# Mutating a minibinder against a type I restriction endonuclease S subunit

The target is subunit S of a type I restriction endonuclease from the Terrabacteria group.

Target sequence: MWDKKFNGVEKFKQNKTIKYHYYLSNELKELSSEKGTIKVLTTNKTELYAIEERVKNNISEGEIVCIPWGGNPIIQYYNGKFITGDNRIATSLDTETLNNKFLYHSLLNKIDLIASFYRGSGIKHPHMYKILELEIPIPSIKVQNYVVKILDQFETLVKDIKQGLPKEIELRQKQYEYYRDRLLSFKT

Starting binder sequence: MFRIERKVSSSDDYDVFEILFNIFGIMFKILFKIFDEYGEDALEKFFKKIKEKLQDDNLKVEFRKDGDKLSLVFYFNIDGSSAVLEFSYTRKK

The two are predicted to dock like this:
Amino acid sequence: MWDKKFNGVEKFKQNKTIKYHYYLSNELKELSSEKGTIKVLTTNKTELYAIEERVKNNISEGEIVCIPWGGNPIIQYYNGKFITGDNRIATSLDTETLNNKFLYHSLLNKIDLIASFYRGSGIKHPHMYKILELEIPIPSIKVQNYVVKILDQFETLVKDIKQGLPKEIELRQKQYEYYRDRLLSFKT
Amino acid sequence: MFRIERKVSSSDDYDVFEILFNIFGIMFKILFKIFDEYGEDALEKFFKKIKEKLQDDNLKVEFRKDGDKLSLVFYFNIDGSSAVLEFSYTRKK
Repeated sequence: MWDKKFNGVEKFKQNKTIKYHYYLSNELKELSSEKGTIKVLTTNKTELYAIEERVKNNISEGEIVCIPWGGNPIIQYYNGKFITGDNRIATSLDTETLNNKFLYHSLLNKIDLIASFYRGSGIKHPHMYKILELEIPIPSIKVQNYVVKILDQFETLVKDIKQGLPKEIELRQKQYEYYRDRLLSFKT
Repeated sequence: MFRIERKVSSSDDYDVFEILFNIFGIMFKILFKIFDEYGEDALEKFFKKIKEKLQDDNLKVEFRKDGDKLSLVFYFNIDGSSAVLEFSYTRKK
């Protein structure tokens, strides 16, 4: 189901529900800032945005998973308004059968295999037909939604620990740096 | 030294629990490296937070301490499928 809908054609040849315009890398760079309501999806995980008034047209909206058309195989999930360029986009049209976050995690679980499909001597490009042949589990939507819930809760917990740990980490980091510096002075 | 153990007692849906196992495994591997610098007390507090946050009708979380080994055990029972996932940390002296 999903693998047959994970269309490996170029963006302009795709006949899926989410329409998107191909932006050149320099266009994305010129439109990017730390502010704005439009996500700029590059081939890397970045916190870049565009101001809607500056983009004006060719803004896409939807719940998507994307992978880069070249470079490192970085998988991204996004739901909202976005612009992008060198990314291949997948989305589940039937979220009662396939949850898009579950799709994201399923692909991420196969990241080493997906990475092996990126070939070339310079900037690597994916063998998309091999990525489209990937098999993912499609359990009941109830199981999918529960798995996503647990992973989201775990992510929140990690973020909360980092926020609650900055003081604890800071104190332990100072202790670590103190002993490291004394040990290094003994080596010289 | 970190040791991640998997036990799966499941019906036909163990591939889904494999996703959970692998993602949790990656996250625990990173977290164990972070806490290896800060000691077992910090990791123990984190394990207790995981249990408190994640435990629900479909998931029981058990924290175990056996000598130098700290373990977090997840007992899943979802929609007729079940699995047991165990993640353990042992600090080498």

All complexes described here are modelled, and their binding outcomes are predictions, not measurements.

## 1. I19Q

I19, in the binder's first helix, touches target F102, S106, N109 and P137. Computed against the starting design, which is the baseline, I19Q is flat for binding and is not kept. Glutamine loses F102 but hydrogen-bonds to S106, so a polar contact may compensate for a nonpolar one.

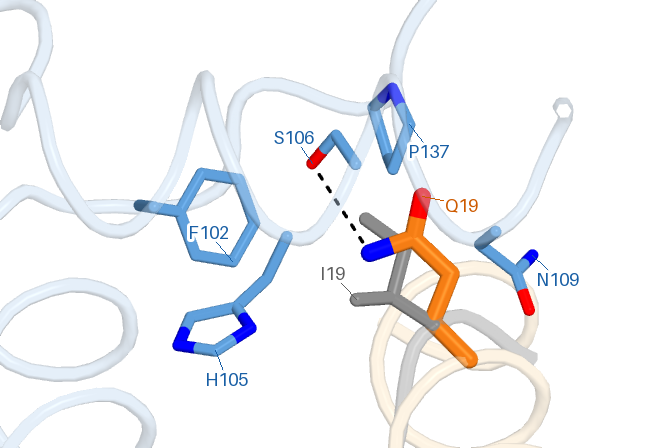
I19Q beside target F102, H105, S106, N109 and P137, with the old side chain gray, the new one orange and target residues blue. In every panel, a dashed line is a polar contact in that particular model; the discussion ignores those that don't recur across predictions.

## 2. M27K/I30E

Further along binder helix 1, M27 rests against target F154, while I30 has no steady partner. For the M27K/I30E variant, the predicted strength of binding grows, and it becomes the baseline. K27 keeps the F154 contact and forms a salt bridge with target E155, and E30 forms one with target K162. Complementary charges probably help, though neither mutation can be credited alone.

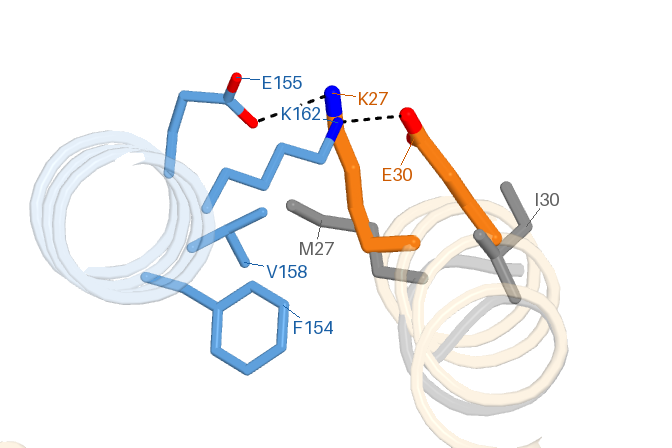
M27K/I30E with target F154, E155, V158 and K162.

## 3. I50W

I50, in binder helix 2, contacts target F154. When binding is evaluated for I50W, the mutation is predicted to hurt, and it is dropped. Tryptophan additionally reaches target L157 and V158, but binder L54 loses F154. The large ring may disturb neighbouring packing more than its extra contacts are worth.

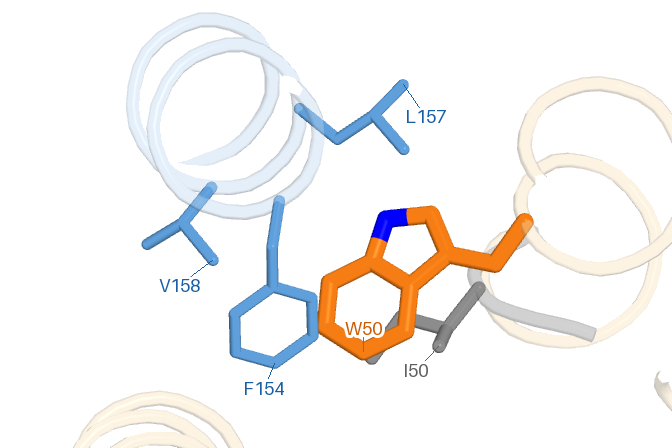
I50W with target F154, L157 and V158.

## 4. I19K/F24Y

In binder helix 1, I19 now touches target F102, H105, S106, N109 and P137, and F24 meets L151 and F154. There is reason to expect that I19K/F24Y makes binding weaker, so the baseline stands. Y24 keeps its partners and adds target E155, but K19 only grazes N109, and binder N22 loses its hydrogen bond to that residue. The vacated patch is a plausible cause, although the tyrosine may contribute.

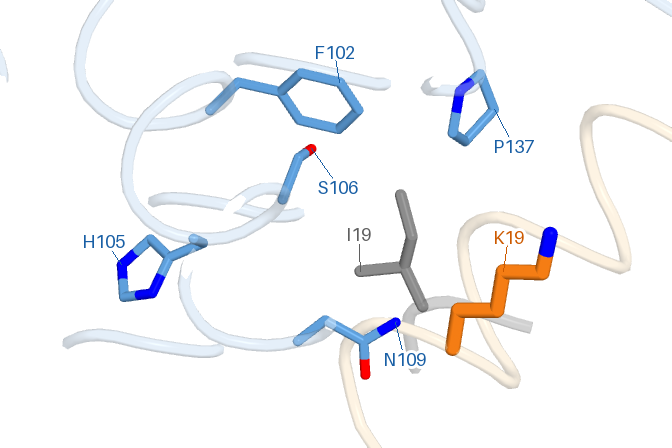
I19K with target F102, H105, S106, N109 and P137.

## 5. K27R/L54N

Binder K27 touches target F154 and pairs with E155, while L54, in helix 2, lies against Q153, F154 and L157. Computed against the baseline, K27R/L54N is negative for binding and is discarded. The binder shifts on the target. R27 gives up the salt bridge and hydrogen-bonds to target H105, and N54 has only a hydrogen bond to Q153. These bonds may be poor compensation for the lost charge pair and leucine packing, but the two effects cannot be separated.

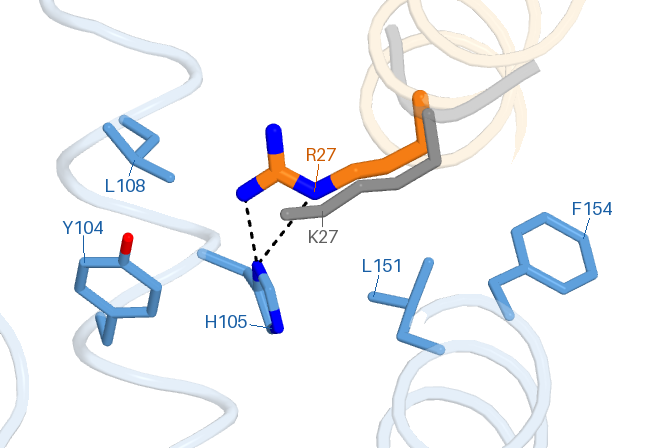
K27R with target Y104, H105, L108, L151 and F154, the old binder laid onto the new pose.

## 6. I78K

I78, on binder strand 3, sits against target V143 and Y146. For the I78K variant, the predicted strength of binding shrinks sharply, and it is rejected. Lysine keeps Y146, but both it and the adjacent binder D79 lose V143. A flexible, charged side chain is probably a poor substitute for branched hydrocarbon on this nonpolar patch.

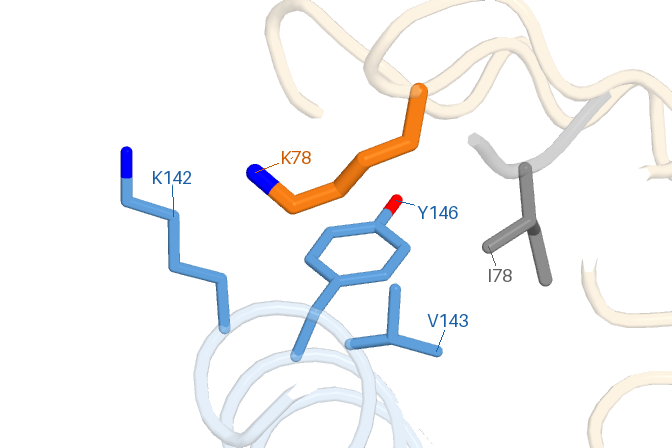
I78K with target K142, V143 and Y146.

## 7. F46R

F46, in binder helix 2, covers target L157, V158 and I161. Binding is evaluated for F46R, which in the model neither helps nor hurts, so phenylalanine stays. Arginine retains I161 and forms a salt bridge with target E168, while binder L31 and I50 also meet I161. These gains may offset the lost aromatic packing.

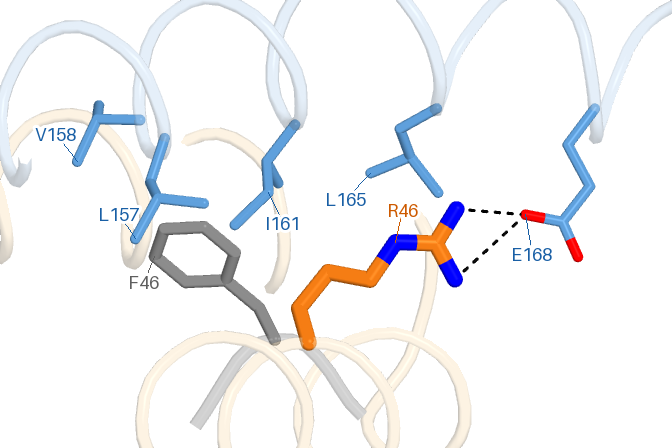
F46R with target L157, V158, I161, L165 and E168.

## 8. I19V

Binder I19 spans target F102, H105, S106, N109 and P137 from helix 1. There is reason to expect that I19V makes binding neither stronger nor weaker, and it is not adopted. The shorter valine keeps H105, N109 and P137. Like glutamine, it suggests that partial coverage of this patch is enough and that reaching F102 is optional.

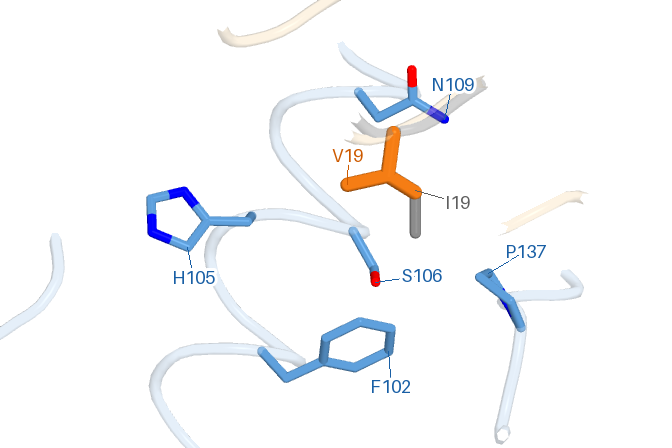
I19V with target F102, H105, S106, N109 and P137.

## 9. K27E

K27E reverses the charge of the binder helix 1 residue that touches target F154 and pairs with E155. Computed against the baseline, it is flat for binding, and lysine remains. Glutamate keeps F154, adds V158 and forms a salt bridge with target K162 instead. With both an acid and a base within reach, this position can apparently use either charge.

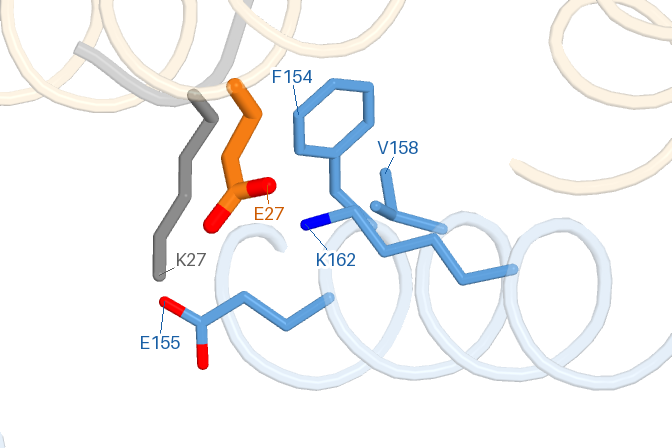
K27E with target F154, E155, V158 and K162.

## 10. I50V

I50 faces target F154 from binder helix 2. For the I50V variant, the predicted strength of binding grows, and the mutation joins M27K/I30E in the baseline. Valine still touches F154, while binder F46 gains that ring and I23 gains target H105. Together with the tryptophan result, this suggests that a smaller side chain lets its neighbours settle against the target.

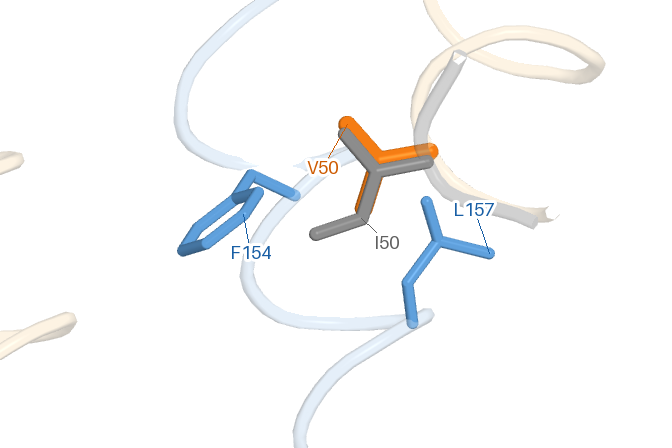
I50V with target F154 and L157.

## 11. F24L

In the new baseline, F24 of binder helix 1 contacts target I150, L151 and F154. Binding is evaluated for F24L, which is predicted neither to help nor to hurt, and it is not kept. Leucine loses I150 but holds the other partners, while binder L20 gains target V147 and V50 gains L157. An aromatic ring seems unnecessary here.

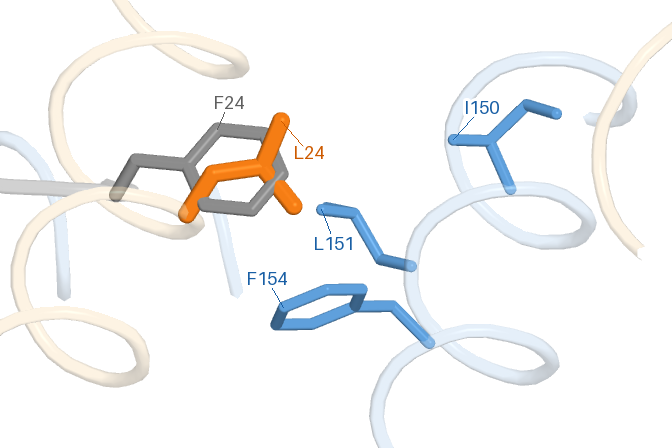
F24L with target I150, L151 and F154.

## 12. F24L/S88T

This design pairs the replacement of binder F24, which meets target I150, L151 and F154, with a mutation at S88, a strand 4 residue without steady target contact. There is reason to expect that F24L/S88T leaves binding much as it is, and neither mutation is retained. The contacts mirror those of F24L alone, and T88 finds no partner, so threonine appears to add nothing.

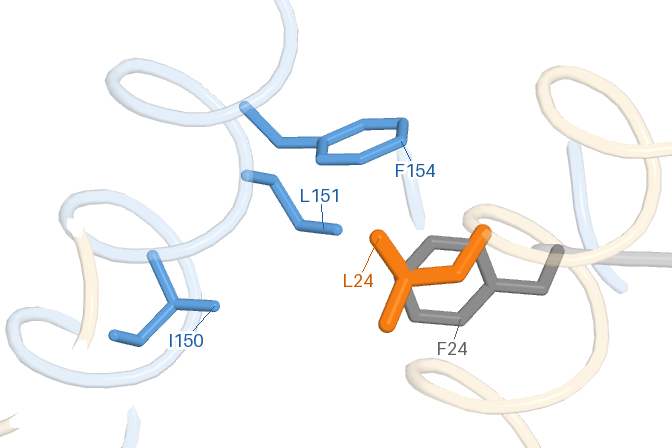
F24L with target I150, L151 and F154.

## 13. L59I

L59, on binder strand 2, touches target I150. Computed against the baseline, L59I is negative for binding and is dropped. Isoleucine keeps I150 and adds target Y146, so the contacts do not explain the result. Branching closer to the backbone might fit the binder's own packing less well.

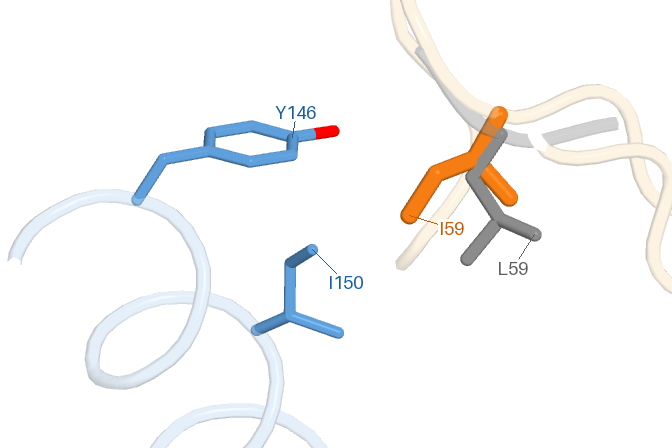
L59I with target Y146 and I150.

## 14. D57E

D57 lies in the binder loop after helix 2 and has no steady target contact. For the D57E variant, the predicted strength of binding persists, and the baseline is unchanged. Glutamate has the same charge and likewise finds no partner, which probably explains the tolerance.

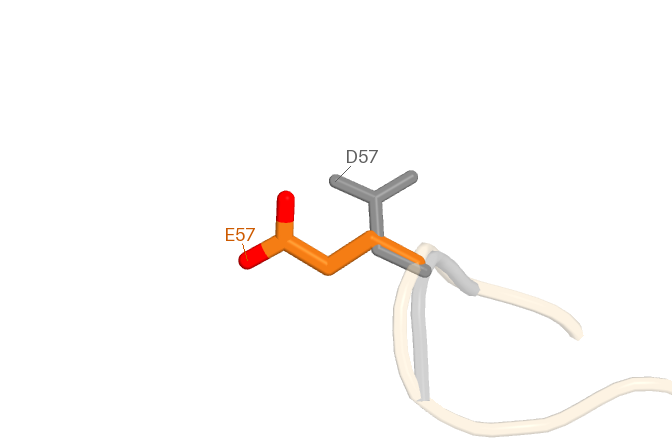
D57E, with no target residue close enough to be drawn.

## 15. D56Q/I78N

Binder loop residue D56 touches and hydrogen-bonds to target Y146, while I78 on strand 3 contacts V143 and Y146. Binding is evaluated for D56Q/I78N, which is predicted to hurt it greatly, and the pair is rejected. Q56 leaves Y146 to hydrogen-bond with target Q153, and N78 loses V143. The resemblance to I78K points to a need for nonpolar packing at position 78, though losing the Y146 hydrogen bond may also matter.

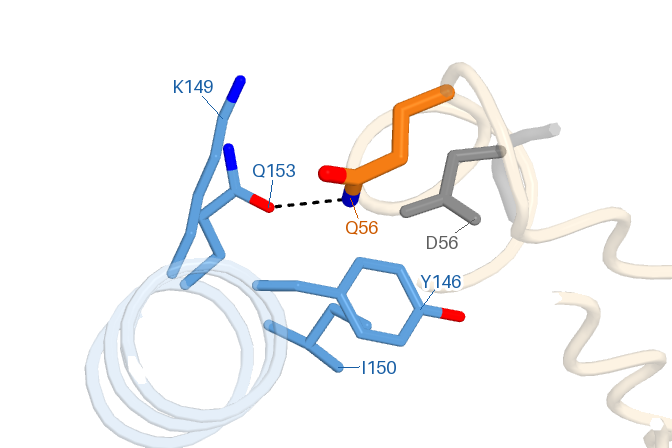
D56Q with target Y146, K149, I150 and Q153.

## 16. D15G

D15, early in binder helix 1, leans against target P137. There is reason to expect that D15G makes binding neither stronger nor weaker, and aspartate stays. Glycine has no side chain and only brushes the proline, so the original contact probably contributes little.

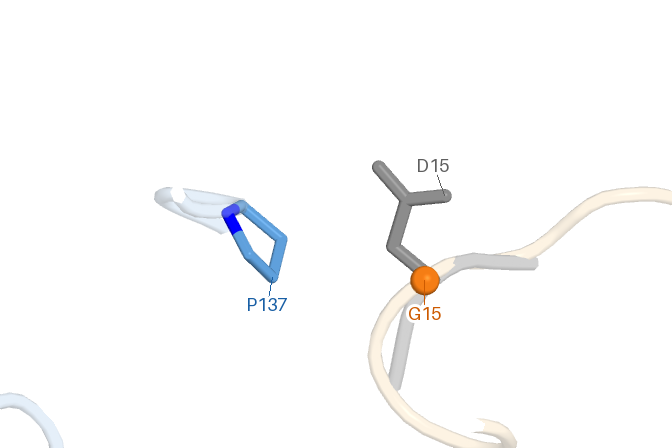
D15G with target P137.

## 17. K7E

K7, on binder strand 1, makes no lasting contact with the target. Computed against the baseline, K7E is flat for binding and is not carried forward. Glutamate also stays clear of the target, so the reversed charge presumably has little to act on.

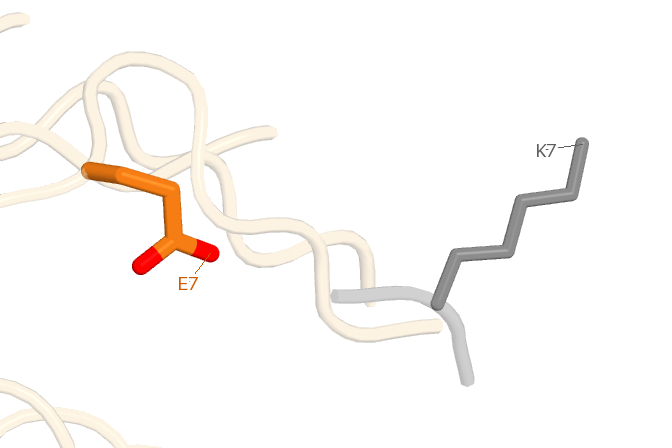
K7E, with the old binder laid onto the new pose and no target residue close enough to be drawn.

## 18. L31M

L31, in binder helix 1, nestles against target F154 and V158. For the L31M variant, the predicted strength of binding persists, and leucine is retained. Methionine keeps V158 and trades F154 for K162, apparently an even exchange between nonpolar side chains of similar size.

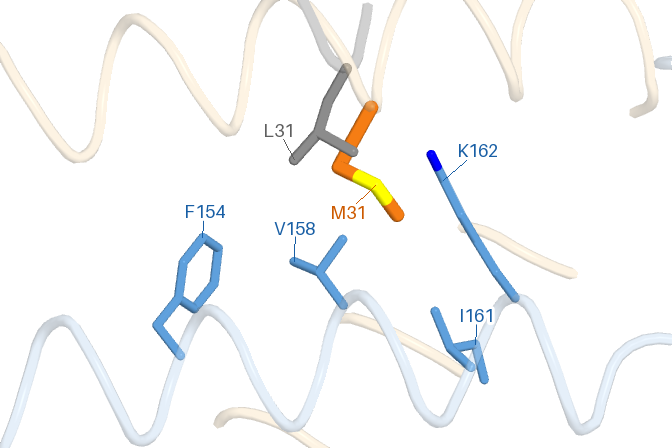
L31M with target F154, V158, I161 and K162.

## What the target asks of a binder

The best design overall carries M27K/I30E/I50V. Its modelled interface is confident, and it is predicted to bind far better than the starting design.

Final binder sequence: MFRIERKVSSSDDYDVFEILFNIFGIKFKELFKIFDEYGEDALEKFFKKVKEKLQDDNLKVEFRKDGDKLSLVFYFNIDGSSAVLEFSYTRKK

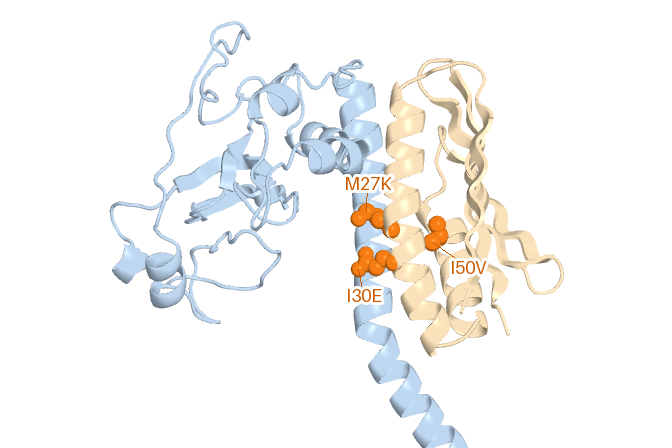
The whole final complex, with the target pale blue, the binder pale orange and the side chains that differ from the start as orange spheres.

The predictions favor a largely nonpolar face laid along the target's helical stretch from V143 to I169. Binder F24, F28, L31, F46, V50 and L54 gather around target F154. Leucine serves at position 24 and methionine at 31, and arginine is tolerated at 46, where it can reach target E168. Position 50 does best with a small valine and worst with tryptophan.

Toward one end of that stretch, the models favor isoleucine at binder position 78 against target V143 and Y146, with D56 hydrogen-bonded to Y146 and leucine at 59 against I150. Both designs with a polar or charged residue at 78 suffer large predicted losses. On the neighbouring patch around target H105, N109 and P137, binder position 19 accepts isoleucine, valine or glutamine.

Beside the nonpolar face, the predictions favor charges with partners: binder K27 with target E155, or E27 with K162, and E30 with K162. They argue against I19K/F24Y, K27R/L54N and L59I, and show no benefit from the mutations at binder positions 7, 15, 57 and 88, where contact is marginal or absent.